Biochemist: What surface does the binder cover on bacterial small ribosomal subunit protein bS16? These are the starting sequences.

Target: MAVKIRLKRIGAKKAPFYRIVVADSRSPRDGRFIEEIGNYDPMKKQVAVDAQKALQWIKNGAQPTDTVRALLKKNGVLK

Antibody Fv: VH: EVQLVESGGGLVQPGGSLRLSCAASGYTISDYYMHWVRQAPGKGLEWVGYNDPDDGKTNYNEKFKGRFTISSDKSKNTAYLQMNSLRAEDTAVYYCSRLDSGYALDYWGQGTLVTVSS VL: DIQMTQSPSSLSASVGDRVTITCRASQAIGFSLAWYQQKPGKAPKLLIYSVSMLETGVPSRFSGSGSGTDFTLTISSLQPEDFATYYCQESYETSFTFGQGTKVEIK

In silico complex, binder last:
Amino acid sequence: MAVKIRLKRIGAKKAPFYRIVVADSRSPRDGRFIEEIGNYDPMKKQVAVDAQKALQWIKNGAQPTDTVRALLKKNGVLK
Amino acid sequence: EVQLVESGGGLVQPGGSLRLSCAASGYTISDYYMHWVRQAPGKGLEWVGYNDPDDGKTNYNEKFKGRFTISSDKSKNTAYLQMNSLRAEDTAVYYCSRLDSGYALDYWGQGTLVTVSS
Amino acid sequence: DIQMTQSPSSLSASVGDRVTITCRASQAIGFSLAWYQQKPGKAPKLLIYSVSMLETGVPSRFSGSGSGTDFTLTISSLQPEDFATYYCQESYETSFTFGQGTKVEIK
């Protein structure tokens, strides 16, 4: 099973907001997910993330998208 | 500047009805959900429900289902709370508040007092 | 329905104290939690959304943490203007339940 860590968009039409979710790579981007591990507010450039869960999922083979990887690095979760 | 102003509160007898208004300015109400929250004197905050002014979708705290109706009029940039079969325990300050994209209530009105008493 | 339980219901503290308020959800709500401050006679004010994200203009002495069911608001060094009532609120999907509030009073 290919598992990704990706952004799921929510929020208002002109004010995007994202959940950081662990999902099967075949799931639709806005569809079902296994676990929510954080949120990202692109307008205010703030991240809330459970760093331990993020690291454990990556250790177990989950692949962050390029965008999520950059967010995790910028917020000190990854090097 | 985003501003929300409630009106329509007042004294009403038990069993009566009252419609509250929430006039929005500084943004278009159909871009955000509108919530109603109440607070009885000396008590905590209690969520009443919300309306999506864009498509009319609503959801209510189960406690109020059947008695309260939330609606909006996009042309007037105004939300409404219709309260029927009012009881003494409905005495409270009623706030409208906007749900921001982060799923939190970022702007609040000043509140309008509803007193249900004989 | 999701229930939100705050602890304590009230506390007394001095200026400069570290204050911790907790909030527990009756089911997992992910990161869908906000904190509000309310002073007497005033509307509530948003402090923190999504557990730990500070609203614009909120001092950095306020912080939030937690996930799932257990959440904490911390004021690192209490200031005179922080004496107020604090509420947590879940925003999980279509439910928006408030906690019962925590009153922070001058010792």

Structural biologist: The light chain lies across target strands from Glu36 to Val49, plus Phe17, while the heavy chain meets the loop around Ala12. Numbering is sequential along each chain; binder residues are called heavy or light, and the rest are the target's. All structures and binding effects here are computed, not measured.

Biochemist: Take heavy G102E and Y103R with light Y49L. Heavy Gly102 grazes Phe17, and heavy Tyr103 grazes Ile10 and Gly11. Light Tyr49, in the framework, packs against Phe17, Asp41 and Lys44 and hydrogen-bonds to Asp41 and Gln46. Is affinity intact?

Structural biologist: No, predicted affinity drops sharply, and no reliable pose emerges. Leucine cannot make tyrosine's hydrogen bonds, but any of the three mutations could be responsible.

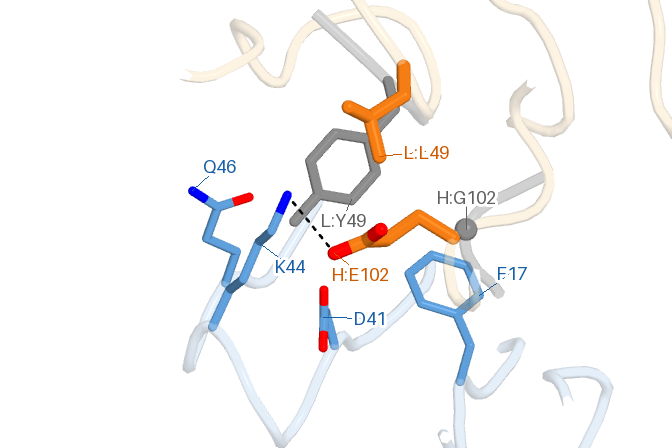
Light Y49L and heavy G102E near Phe17, Asp41, Lys44 and Gln46, with old side chains gray, new ones orange and target residues blue. These views use one predicted model apiece and draw its polar contacts as dashes; the discussion ignores those that don't recur across predictions.

Biochemist: Estimate the effect of heavy G102M alone, replacing that CDR-H3 glycine beside Phe17.

Structural biologist: It likely impairs binding severely. The complex cannot be modelled confidently, perhaps because a long side chain lacks room here.

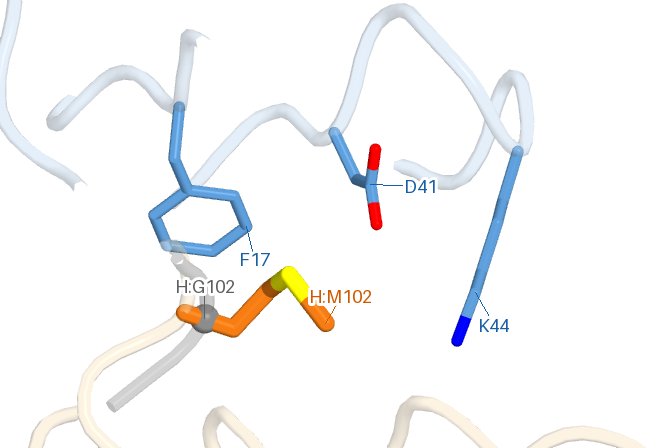
Heavy G102M with Phe17, Asp41 and Lys44.

Biochemist: Light Phe31 covers Glu36 to Gly38 and Ala48 to Asp50, light Ser50 hydrogen-bonds to Asn39, and light Thr56 brushes Lys44. How would light F31H, S50L and T56V fare?

Structural biologist: Likely far worse than the start, with no dependable pose. A more polar ring and a lost hydroxyl beside Asn39 are both plausible causes.

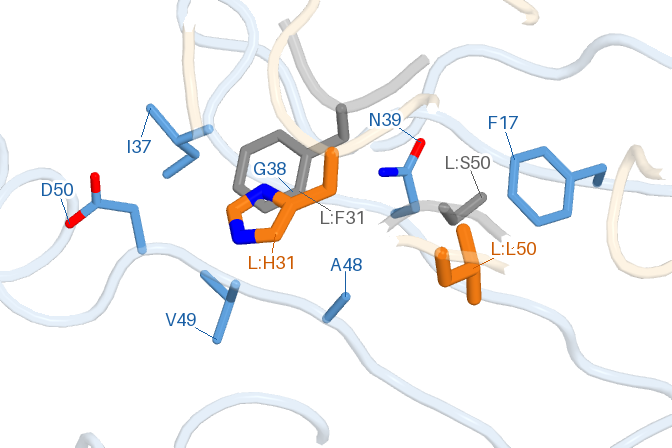
Light F31H and S50L with Ile37, Gly38, Asn39 and Val49.

Biochemist: Light Met53, in CDR-L2, lies against Phe17, Asn39 to Asp41 and Gln46 to Ala48. Is binding preserved with light M53T plus heavy G102K, next to Phe17?

Structural biologist: No, predicted binding is greatly reduced and the pose is uncertain. Threonine may be too short for that patch, and lysine too long for its site.

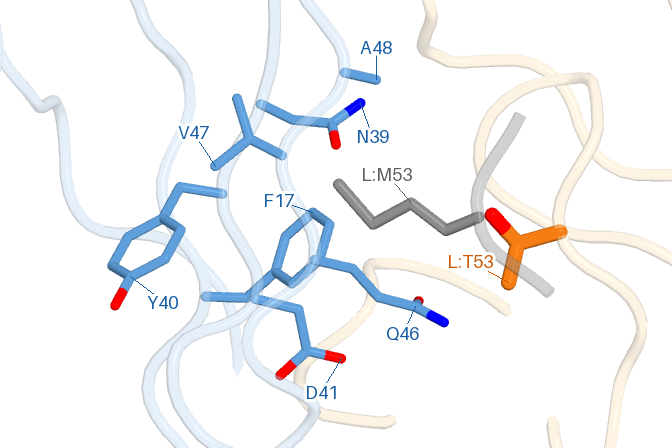
Light M53T with Phe17, Asn39, Tyr40 and Gln46.

Biochemist: Heavy Tyr33 has no steady contact, and heavy Gly102 only skims Phe17. Do heavy Y33N and G102S leave affinity intact?

Structural biologist: Predicted affinity actually increases, making this the best design so far. Heavy Ser102 packs against Phe17, while heavy Asn33 makes no lasting contact. A small side chain may fill a gap, though the two mutations share the credit.

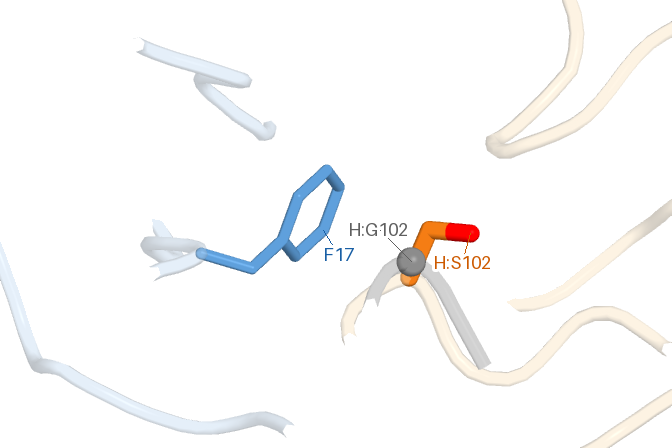
Heavy G102S beside Phe17.

Biochemist: On that new background, estimate heavy D31F. The CDR-H1 aspartate rests against Lys14.

Structural biologist: It likely impairs binding. The phenylalanine still touches Lys14, but presumably misses the attraction between opposite charges.

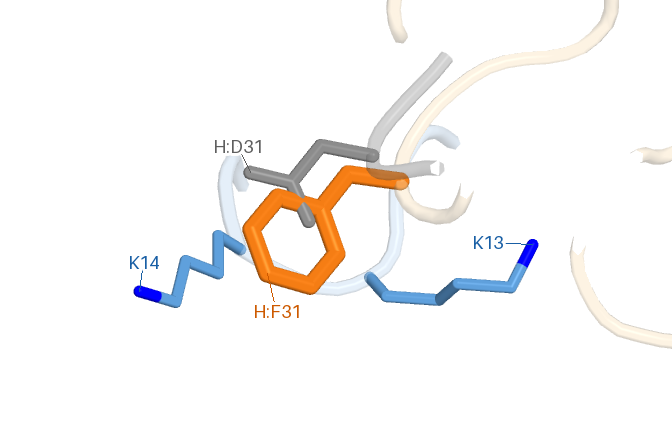
Heavy D31F with Lys13 and Lys14.

Biochemist: Heavy Asp54 contacts Lys13, heavy Ser102 meets Phe17, and heavy Tyr103 skims Ile10 and Gly11. How would heavy D54E, S102G and Y103P fare?

Structural biologist: Likely worse than the best design so far. The glutamate and proline find no steady partners, and glycine hardly reaches Phe17. Each loss may contribute.

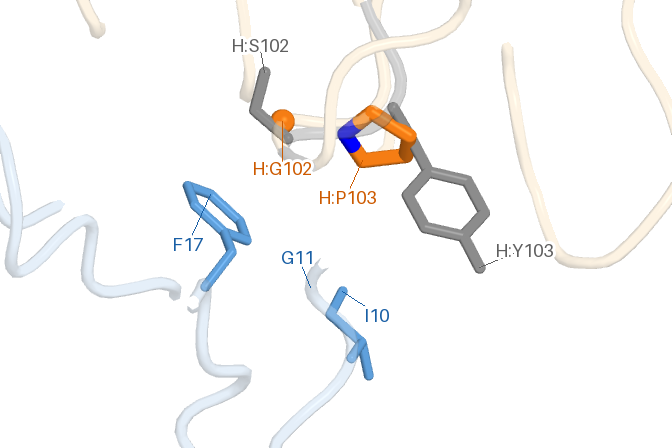
Heavy S102G and Y103P with Ile10, Gly11 and Phe17.

Biochemist: Is binding preserved with heavy Y103K alone, removing the ring that brushes Ile10 and Gly11?

Structural biologist: Preserved and improved in the prediction, so it is carried forward. The lysine sits near Arg19, a like charge, so the contacts do not explain the gain.

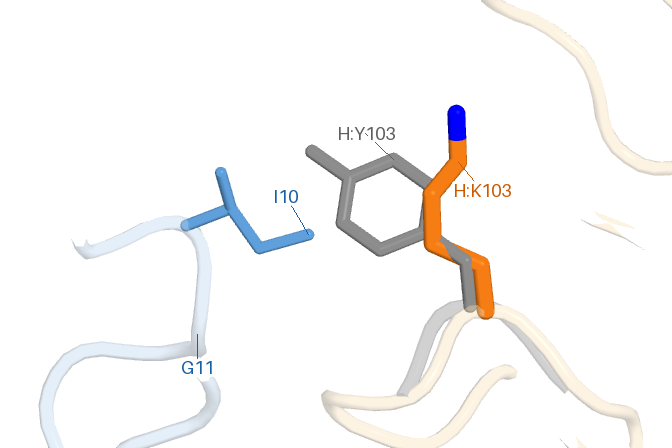
Heavy Y103K with Ile10 and Gly11.

Biochemist: Heavy Asp52 and Asp100 lack steady contacts, and light Gly30, in CDR-L1, grazes Glu36. Is affinity intact with heavy D52E and D100S plus light G30S?

Structural biologist: Computed affinity rises, and all three join the best design so far. Light Ser30 hydrogen-bonds to Glu36, and light Thr56 gains a hydrogen bond to Lys44. Neither new heavy residue makes steady contact, but the credit cannot be divided.

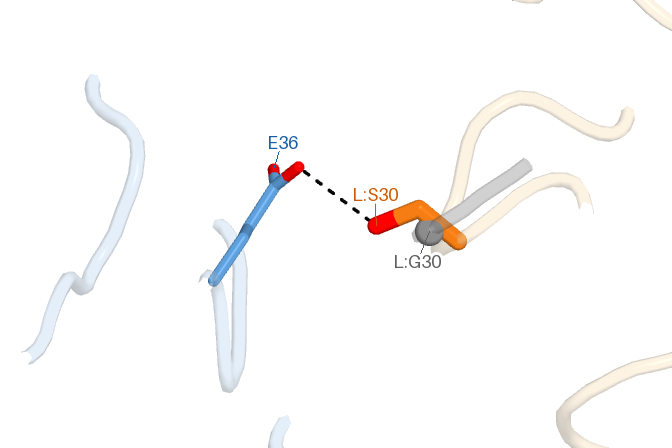
Light G30S beside Glu36.

Biochemist: Estimate light Y49N. The tyrosine now packs against Phe17 and Asp41 and hydrogen-bonds to Asp41 and Gln46.

Structural biologist: It likely impairs binding. Asparagine only brushes Phe17 and Lys44, and light Thr56 loses its hydrogen bond. Polarity apparently cannot replace the ring's reach.

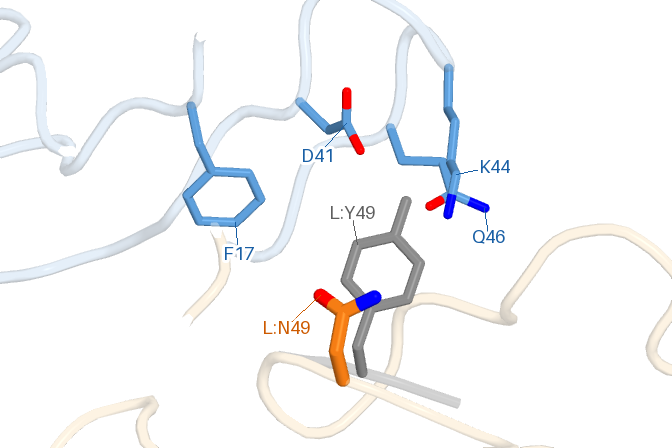
Light Y49N with Phe17, Asp41, Lys44 and Gln46.

Biochemist: Light Leu54 makes a backbone hydrogen bond to Gln46. How would light L54T fare?

Structural biologist: Likely on par, and it is not adopted. The bond survives, as suits one made by the backbone. Light Phe31 loses Asp50 and light Thr56 loses its bond to Lys44, at no evident cost.

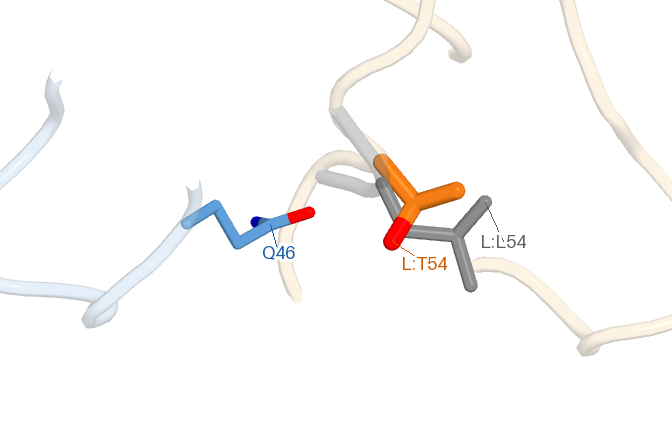
Light L54T beside Gln46.

Biochemist: Heavy Ser102 touches Phe17, heavy Lys103 has no steady partner now, and light Ser30 bonds to Glu36. Is binding preserved on reverting them with heavy S102G and K103Y and light S30G?

Structural biologist: No, predicted binding is reduced. The tyrosine packs against Ile10 and light Ser67 gains a bond to Asp50, but both glycines barely reach their partners. Heavy Ser101 also loses its bond to Ala12, among other losses that seem to outweigh the gains.

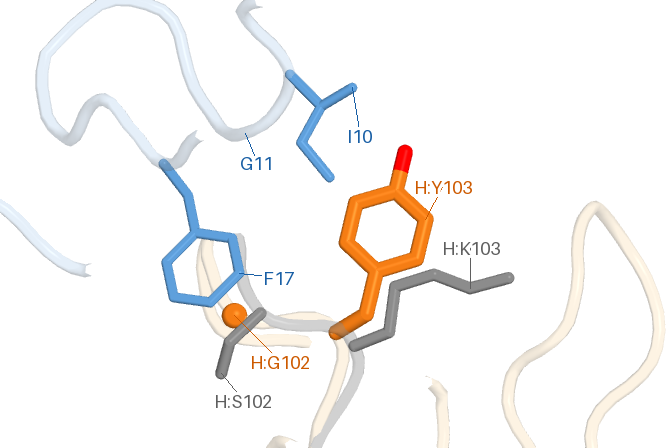
Heavy K103Y and S102G with Ile10, Gly11 and Phe17.

Biochemist: Heavy Ser101 nestles against Gly11 and Ala15, hydrogen-bonding to the backbone of Ala12 and Ala15. Light Ser30 and Ser50 bond to Glu36 and Asn39. Do heavy S101V and light S30Y and S50M leave affinity intact?

Structural biologist: No, expected affinity falls steeply, with no trustworthy pose. Three small hydrogen-bonding residues become bulkier together, so crowding or lost bonds could be at fault.

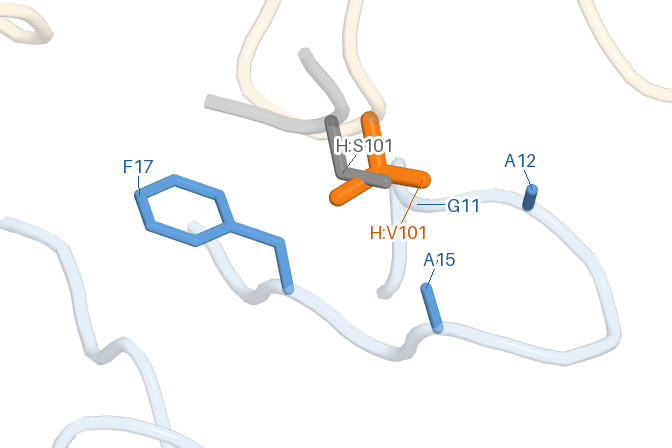
Heavy S101V with Gly11, Ala12, Ala15 and Phe17.

Biochemist: Estimate heavy S102M, where the serine lies against Phe17.

Structural biologist: It likely impairs binding severely. Methionine still contacts Phe17, but light Tyr49 loses its packing against Phe17 and Asp41, and heavy Ser101 its bond to Ala12. The extra bulk seems to displace its neighbours.

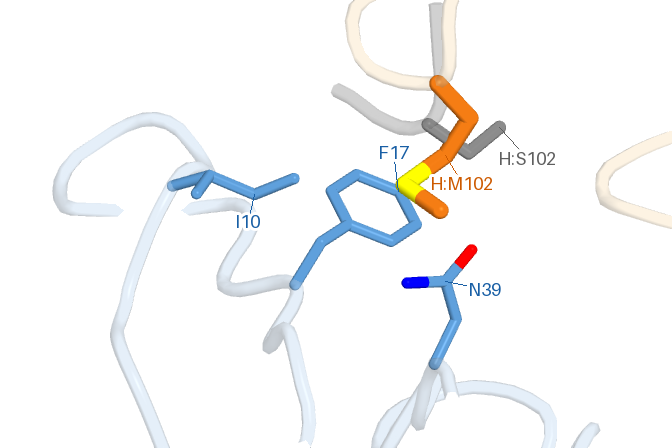
Heavy S102M with Ile10, Phe17 and Asn39.

Biochemist: Heavy Asp31 now grazes Ala12, light Phe31 covers Glu36 to Asn39 and Ala48 to Asp50, and light Glu55 forms a salt bridge with Lys44. How would heavy D31Q with light F31S and E55Y fare?

Structural biologist: Likely far worse, and no convincing pose is found. Losing the broad aromatic contact or the charge pair could account for it.

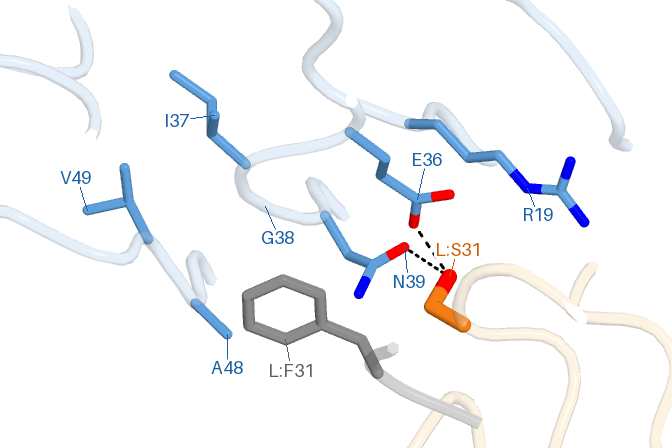
Light F31S with Glu36, Ile37, Asn39 and Val49.

Biochemist: Is binding preserved with light S30A, removing the hydroxyl that bonds to Glu36?

Structural biologist: Yes, essentially preserved in the prediction, though serine stays. Alanine packs against Glu36 while light Phe31 loses that contact. The hydrogen bond appears dispensable.

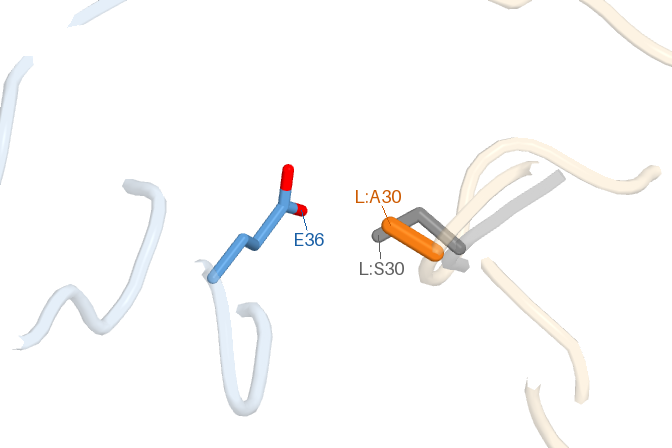
Light S30A beside Glu36.

Biochemist: Light Tyr49 engages Phe17, Asp41 and Gln46, and light Ser52 skims Gln46 to Ala48. Do light Y49R and S52N leave affinity intact?

Structural biologist: No, modelled affinity drops sharply. Arginine forms a salt bridge with Asp41 and bonds to Gln46, but leaves Phe17 and sits near the positive Lys44. That may outweigh the bridge, although the asparagine, grazing Val47 and Ala48, could contribute.

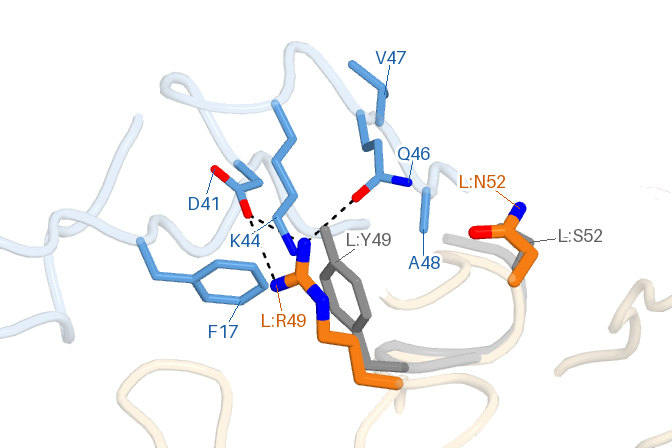
Light Y49R and S52N with Phe17, Asp41, Lys44 and Gln46.

Biochemist: Estimate light Y49N with M53L. Both original residues contact Phe17, Asp41 and Gln46, and the methionine also reaches Asn39, Tyr40, Val47 and Ala48.

Structural biologist: They likely impair binding severely. Asparagine hardly touches Phe17, leucine keeps only Phe17, Gln46 and Ala48, and light Thr56 loses its bond. Light Y49N alone costs less, suggesting that branched leucine cannot match methionine's flexible reach.

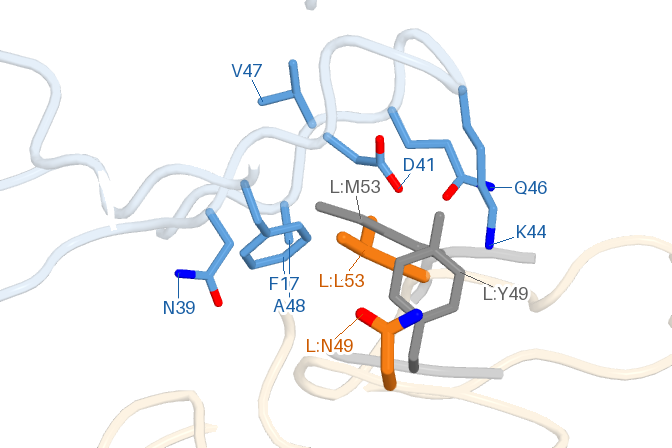
Light M53L and Y49N with Phe17, Asn39, Asp41 and Gln46.

Biochemist: Which design is best overall?

Structural biologist: The one carrying heavy Y33N, D52E, D100S, G102S and Y103K with light G30S. Its predicted binding is far better than the start's, with moderate confidence in the interface.

Its sequence: VH: EVQLVESGGGLVQPGGSLRLSCAASGYTISDYNMHWVRQAPGKGLEWVGYNEPDDGKTNYNEKFKGRFTISSDKSKNTAYLQMNSLRAEDTAVYYCSRLSSSKALDYWGQGTLVTVSS VL: DIQMTQSPSSLSASVGDRVTITCRASQAISFSLAWYQQKPGKAPKLLIYSVSMLETGVPSRFSGSGSGTDFTLTISSLQPEDFATYYCQESYETSFTFGQGTKVEIK

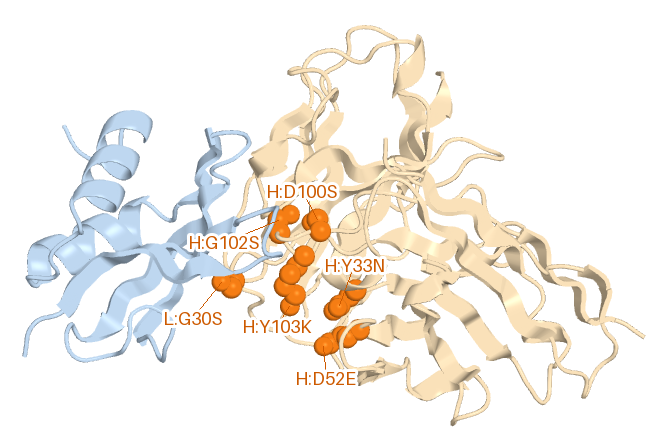
The final complex, with the target pale blue, the binder pale orange and side chains that differ from the start as orange spheres.

Biochemist: So what does this target want from a binder?

Structural biologist: The predictions favor tyrosine at light 49 and methionine at light 53, covering Phe17, Asp41 and Gln46. They also favor keeping light Phe31 across the strands, light Ser50 at Asn39, light Glu55 opposite Lys44 and heavy Ser101 against the loop backbone, although those change only alongside other mutations.

Heavy 102 suits a small side chain such as serine, and heavy 103 does better with lysine than tyrosine, for unclear reasons. Light 30 accepts serine or alanine, and light 54 leucine or threonine. The predictions argue against long side chains at heavy 102, phenylalanine in place of heavy Asp31, and shorter or positively charged replacements for light Tyr49.